The target was a CDGSH-type Zn-finger protein from Mucilaginibacter: MEKTRLTINNNGSVKVDGDFEIVDAQGNVYGLQGRTVLSICRCGLSANKPFCDGSHKGHFEHDAIAFDLPPKKV

The starting antibody Fv, numbered sequentially along its heavy and light chains, was: VH: DVQLQESGPSLVKPSQTLSLTCSVTGDSVTRDAWSWIRKFPGNRLEYMGYVSVKGGTLYNPSLKSRISITRDTSKNQYYLDLNSVTTEDTATYYCANILLDYWGQGTLVTVSA VL: DIVLTQSPATLSVTPGNSVSLSCRASQSVTDEFHWYQQKSHESPRLLIKYLDTRASGIPSRFRGRGRGTRFRLSINSVETEDFGMYFCQQSDSDVYTFGGGTKLEIK

Co-folded model of the target and the binder:
Amino acid sequence: MEKTRLTINNNGSVKVDGDFEIVDAQGNVYGLQGRTVLSICRCGLSANKPFCDGSHKGHFEHDAIAFDLPPKKV
Amino acid sequence: DVQLQESGPSLVKPSQTLSLTCSVTGDSVTRDAWSWIRKFPGNRLEYMGYVSVKGGTLYNPSLKSRISITRDTSKNQYYLDLNSVTTEDTATYYCANILLDYWGQGTLVTVSA
Amino acid sequence: DIVLTQSPATLSVTPGNSVSLSCRASQSVTDEFHWYQQKSHESPRLLIKYLDTRASGIPSRFRGRGRGTRFRLSINSVETEDFGMYFCQQSDSDVYTFGGGTKLEIK
Repeated sequence: MEKTRLTINNNGSVKVDGDFEIVDAQGNVYGLQGRTVLSICRCGLSANKPFCDGSHKGHFEHDAIAFDLPPKKV
Repeated sequence: DVQLQESGPSLVKPSQTLSLTCSVTGDSVTRDAWSWIRKFPGNRLEYMGYVSVKGGTLYNPSLKSRISITRDTSKNQYYLDLNSVTTEDTATYYCANILLDYWGQGTLVTVSA
Repeated sequence: DIVLTQSPATLSVTPGNSVSLSCRASQSVTDEFHWYQQKSHESPRLLIKYLDTRASGIPSRFRGRGRGTRFRLSINSVETEDFGMYFCQQSDSDVYTFGGGTKLEIK
């Protein structure tokens, strides 16, 4: 079973690729129209939130380099 | 309407720096991000990079050590500098906005001894 | 990098007939997939943005479709002004890439 992959793009969106649902805070499901790959906005500028519409292009800067979260304190 | 116009030399010698200017009219160069694209002989297009609204840059990794994209807000222009050129850099160079819906007319640059 | 492979390289057609151009991606692409036309001595022109949305002023005979790794541009009833190069392009990754192009020419 392959994991759904979330890719954090430089200066951009979160690319979600796999088998997933997206729900709002009340648990209602967004209609994905058969999509198995899509983009979630990180910039706050999209007119189609939470989905990316290209508004971040050139307006959002982040050099996304993976790192380890700190160990949990017990 | 946004209009873009490339300018610069049409002939550059190997090992020199290729320097081009894009003049932007109809919008401020600070209100969008601006791209350079080139088309090689044989119709292959290559995205080279952009300068962002805040002045940051993103470059194609294949060009990273040789490319610089800058802008001058007082002239409403942005620039391409490509160092250490070879004949493989012969191409038509285009400026465009980040969404690639506004393009300049293109300028052919030949790299030849 | 996401490699875009266009086929066929050349497509000969009599005006009035319909054609379909293909583009295949080396990995899945979101809706950030676009089509451009370039005629001789002109700059590229955006035709279809975000899979299936025609750019301003583009006739309805141009239609885009696809998802994932497989995309097509259809031109119904080709007109003489449609001859030229067609490129697919993705803006899904940090580095935008273009397909190698399909030349649409008169038969």

All structures and effects on binding were predicted computationally rather than measured.

The first mutant, heavy S52T, L58Y and I98V, came out behind the starting design in the prediction. Heavy S52 in CDR-H2 had rested against target G58 and hydrogen-bonded to target E61, heavy L58 had grazed target N11, and heavy I98 in CDR-H3 had leaned on target K57. The mutant could not be placed reliably, so the cause remained unclear, and the starting sequence stayed the working design.

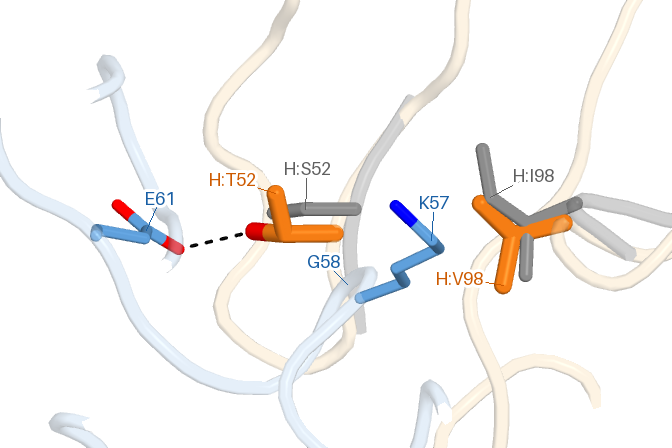
Heavy S52T and I98V are shown with target K57, G58 and E61, with old side chains gray, new ones orange and target residues blue. Throughout, dashed lines are the polar contacts of just the one model drawn; the text counts only contacts that most of the models share.

Heavy T57A with I98V scored about level with the working design. Heavy position 57 made no lasting target contact with either side chain, and the smaller valine still reached target K57. Heavy Y50 traded its hydrogen bond to target N11 for contact with target G58, while heavy L99 lost its contact with target K57.

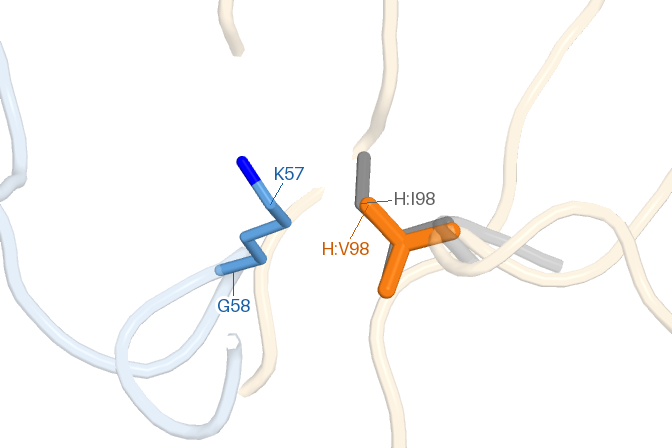
Heavy I98V is shown with target K57 and G58.

Heavy L58Y with light T30S left predicted binding essentially unchanged. Light T30 in CDR-L1 had sat against target K15, V37 and L38. Serine kept the latter two and added a hydrogen bond to target S39, perhaps offsetting the loss. The new tyrosine found no consistent partner, and light Y96 gained a hydrogen bond to target K57. Neither mutation was kept.

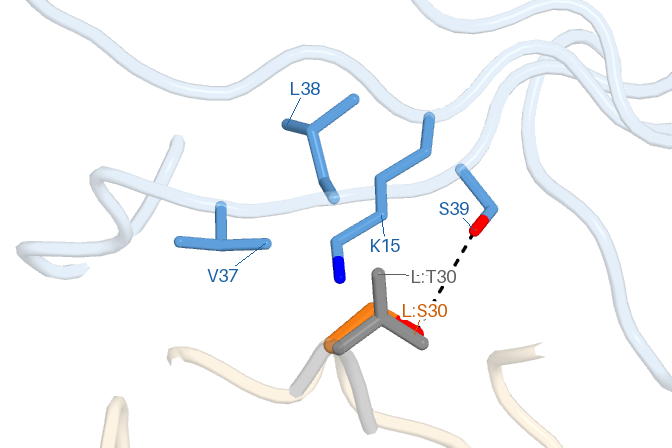
Light T30S is shown with target K15, V37, L38 and S39.

Heavy G55A with light T30I and Y96F was predicted to destabilize the complex. Heavy G55 had made no regular contact, and light Y96 had only skimmed target K57. Isoleucine may have been too bulky beside target V37 and L38, but no dependable structure emerged to separate the three effects.

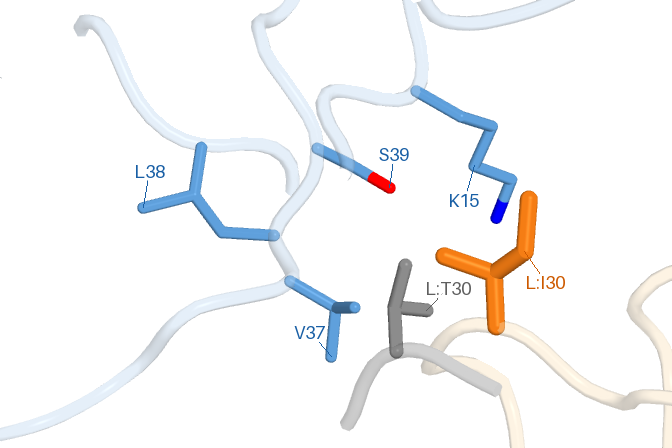
Light T30I is shown with target K15, V37, L38 and S39.

Heavy L58Y with light T30D scored below the working design, and its binding mode was unresolved. It differed from the earlier T30S mutant only at light position 30, which implicated the aspartate. A carboxylate probably paid too much to shed water against the hydrophobic target V37 and L38.

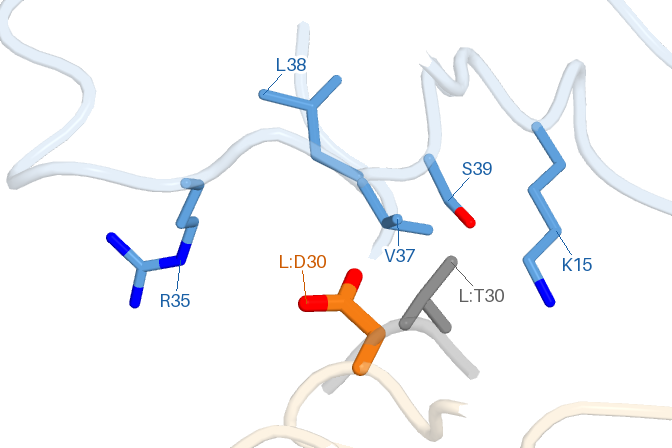
Light T30D is shown with target K15, R35, V37, L38 and S39.

Heavy R31G with light S28L and S91A came out behind in the prediction. Heavy R31 had brushed target H59, and light S28 had touched target V37. Light S28 and S91 had also made backbone hydrogen bonds to target K15 and K57, respectively. Such bonds can survive substitution, and without a trustworthy model the loss went unexplained.

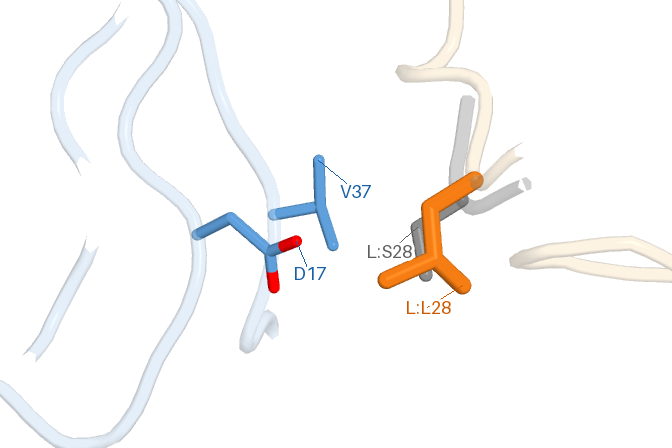
Light S28L is shown with target D17 and V37.

For heavy Y50H with light D92E, the prediction was a less stable complex of uncertain geometry. Heavy Y50 had hydrogen-bonded to target N11, while light D92 in CDR-L3 had lain against target K15 in a salt bridge. Histidine shortened one side chain and glutamate extended the other, so either could have misplaced a polar group.

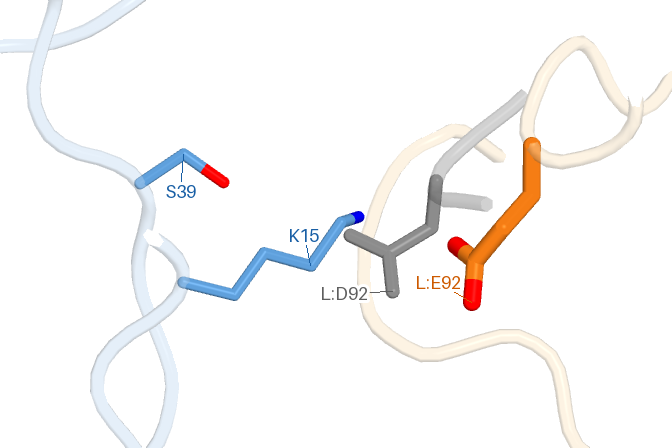
Light D92E is shown with target K15 and S39.

Heavy G56A with light Y50W roughly tied with the working design and was not retained. In CDR-L2, tryptophan kept the contact with target D53 and reached target C52, but lost the tyrosine's hydrogen bond to the D53 backbone. Heavy position 56 lost its faint contact with target E61, and heavy L99 and light T30 slipped from target K57 and K15, respectively. The broader ring may have compensated.

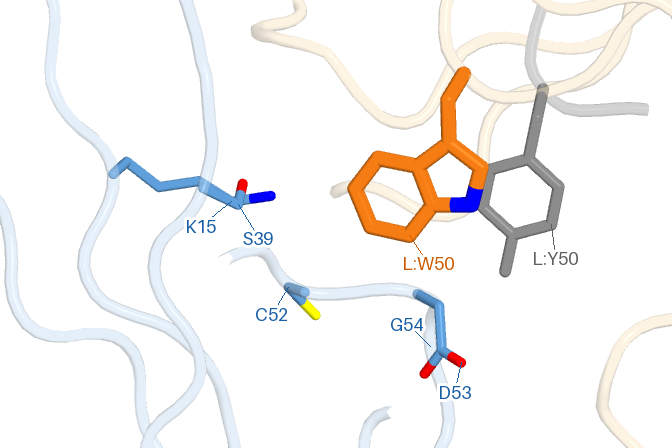
Light Y50W is shown with target K15, S39, C52, D53 and G54.

Heavy G56S and L99K with light S93N came out ahead in the prediction and became the working design. The serine gave CDR-H2 another hydrogen bond to target E61, a plausible but unisolated source of the gain. Heavy K99 gave up the leucine's contact with target K57 and only grazed target G54, while light N93 brushed target N9. The gain came despite lost hydrogen bonds from heavy Y50 to target N11 and from light D94 to target N10.

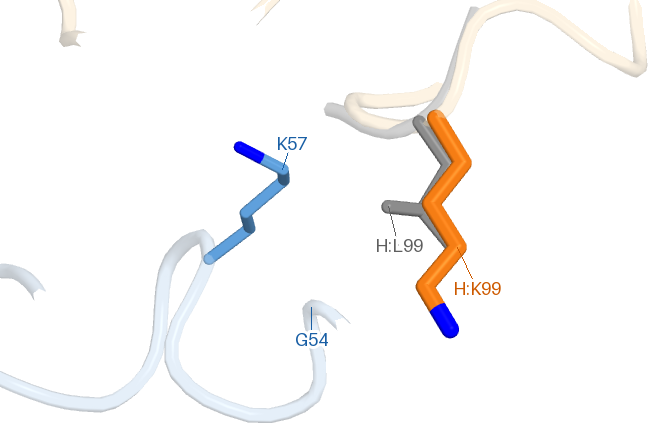
Heavy L99K is shown with target G54 and K57.

Heavy V53S and S56G with light D92E scored far below the new working design. Heavy V53 had nestled against target G58 and H59, pairing its backbone with that of G58, and serine offered less nonpolar surface. The reversion removed the hydroxyl bonded to target E61. Glutamate lengthened a residue that now held target N9 through its backbone as well as target K15. No reliable complex was obtained, and any of the three could have contributed.

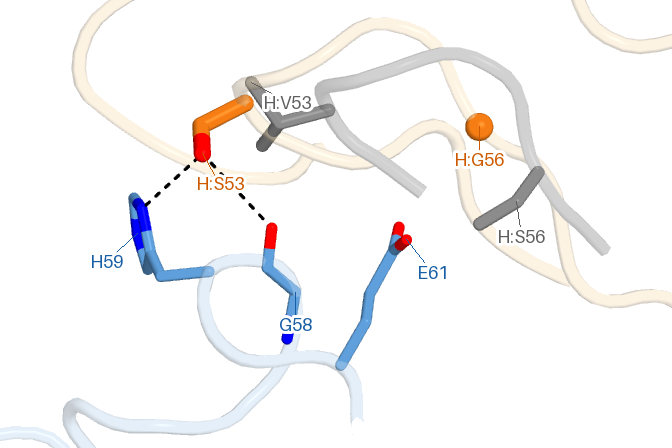
Heavy V53S and S56G are shown with target G58, H59 and E61.

Heavy I98V with light E32D was predicted to stabilize the complex, and both were carried forward. The shorter side chains still held target K57, valine by packing and the CDR-L1 aspartate by a salt bridge. Heavy Y50 gained contact with target G58, while light S91 lost its backbone hydrogen bond to target K57. The lysine may have fitted better, although the contacts did not clearly explain the gain.

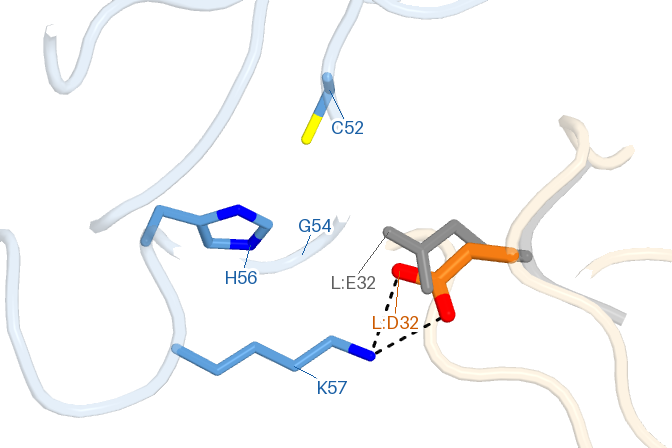
Light E32D is shown with target C52, G54, H56 and K57.

Heavy V98T with light T30D and D92E fell far behind in the prediction and could not be positioned with confidence. Threonine made the surface against target K57 more polar. Aspartate put a charge where light T30 had met target K15 and L38 and hydrogen-bonded to target S39, and glutamate lengthened the acid paired with target K15. Both light mutations had appeared in earlier setbacks, so their costs may have accumulated.

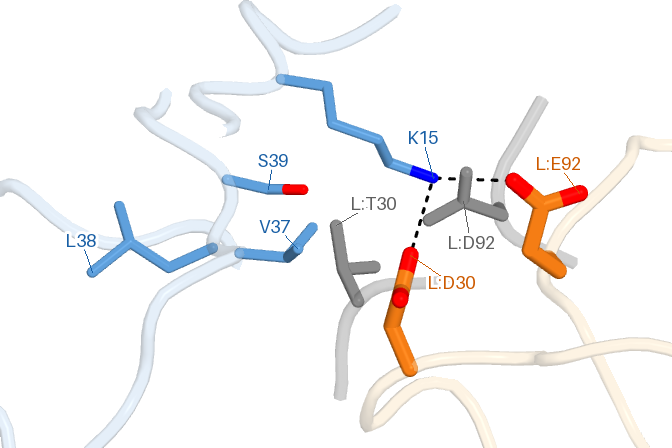
Light T30D and D92E are shown with target K15, V37, L38 and S39.

Heavy Y50G with light D92P was predicted to destabilize the complex severely. Glycine removed the ring resting on target G58. Proline removed the charge paired with target K15 and constrained a backbone that had bonded to target N9. Either could have been costly, but the modelled placement was too uncertain to tell.

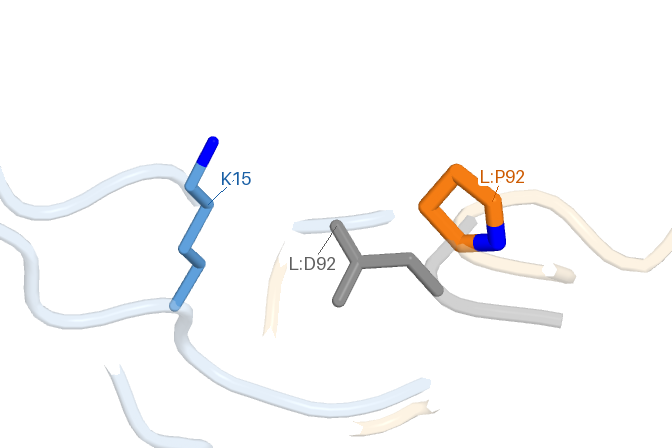
Light D92P is shown with target K15.

Heavy S52T and L58Y with light S28R scored above the working design and replaced it. Light R28 preserved the serine's contacts with target K15 and V37, and its long, cationic side chain added a salt bridge to target D17 and a hydrogen bond to target T36. Heavy T52 kept its predecessor's contacts and also pressed against target E61. Heavy Y58 lay against target N11 and E61, hydrogen-bonding to the latter, while heavy Y50 left target G58. Both heavy mutations had been in the first mutant, suggesting that the arginine or the intervening changes made the difference.

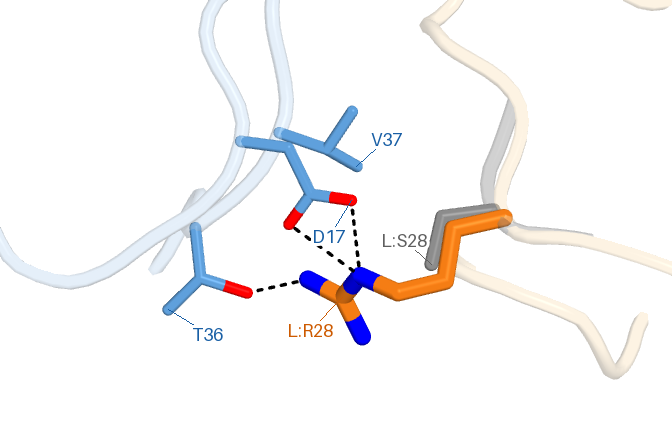
Light S28R is shown with target D17, T36 and V37.

Heavy A33G with T57A came out ahead in the prediction and was adopted. Losing the methyl group in CDR-H1 reduced contact with target G58, but heavy R31 gained a backbone hydrogen bond to target H59. Heavy position 57 again made no lasting contact. Glycine may have let the loop settle closer, though it was not tested alone.

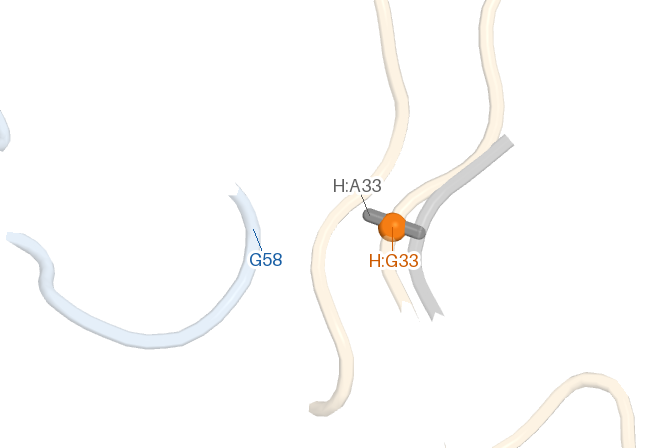
Heavy A33G is shown with target G58.

This mutant was the best overall, with a confidently modelled interface and predicted binding far above the start. It carried heavy A33G, S52T, G56S, T57A, L58Y, I98V and L99K and light S28R, E32D and S93N: VH: DVQLQESGPSLVKPSQTLSLTCSVTGDSVTRDGWSWIRKFPGNRLEYMGYVTVKGSAYYNPSLKSRISITRDTSKNQYYLDLNSVTTEDTATYYCANVKLDYWGQGTLVTVSA VL: DIVLTQSPATLSVTPGNSVSLSCRASQRVTDDFHWYQQKSHESPRLLIKYLDTRASGIPSRFRGRGRGTRFRLSINSVETEDFGMYFCQQSDNDVYTFGGGTKLEIK

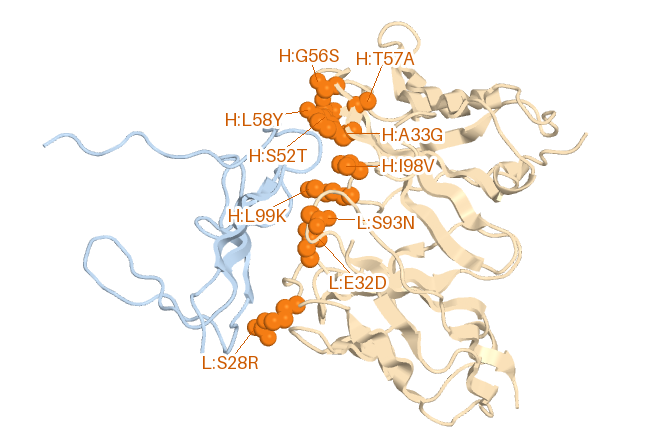
The final complex is shown with the target pale blue, the binder pale orange and side chains that differ from the start as orange spheres.

Overall, the predictions favored matched charges on the light chain: R28 for target D17, and aspartates at 31, 32 and 92 for target R35, K57 and K15, respectively. On the heavy chain, they favored the hydroxyls of T52, S56 and Y58 around target E61, compact nonpolar V53 and V98 against target H59 and K57, and glycine at 33 beside target G58. Hydrogen bonds from heavy Y50 and light D94 to target N11, and from light Y50 and R67 to the target backbone, rounded out the interface. Light position 30 suited a small, neutral threonine or serine, and aspartate there was the clearest choice to avoid. The predictions also disfavored mutants with isoleucine at light 30, glutamate or proline at light 92, polar residues at heavy 53 or 98, or smaller residues at heavy 50, although these were seen only alongside other mutations.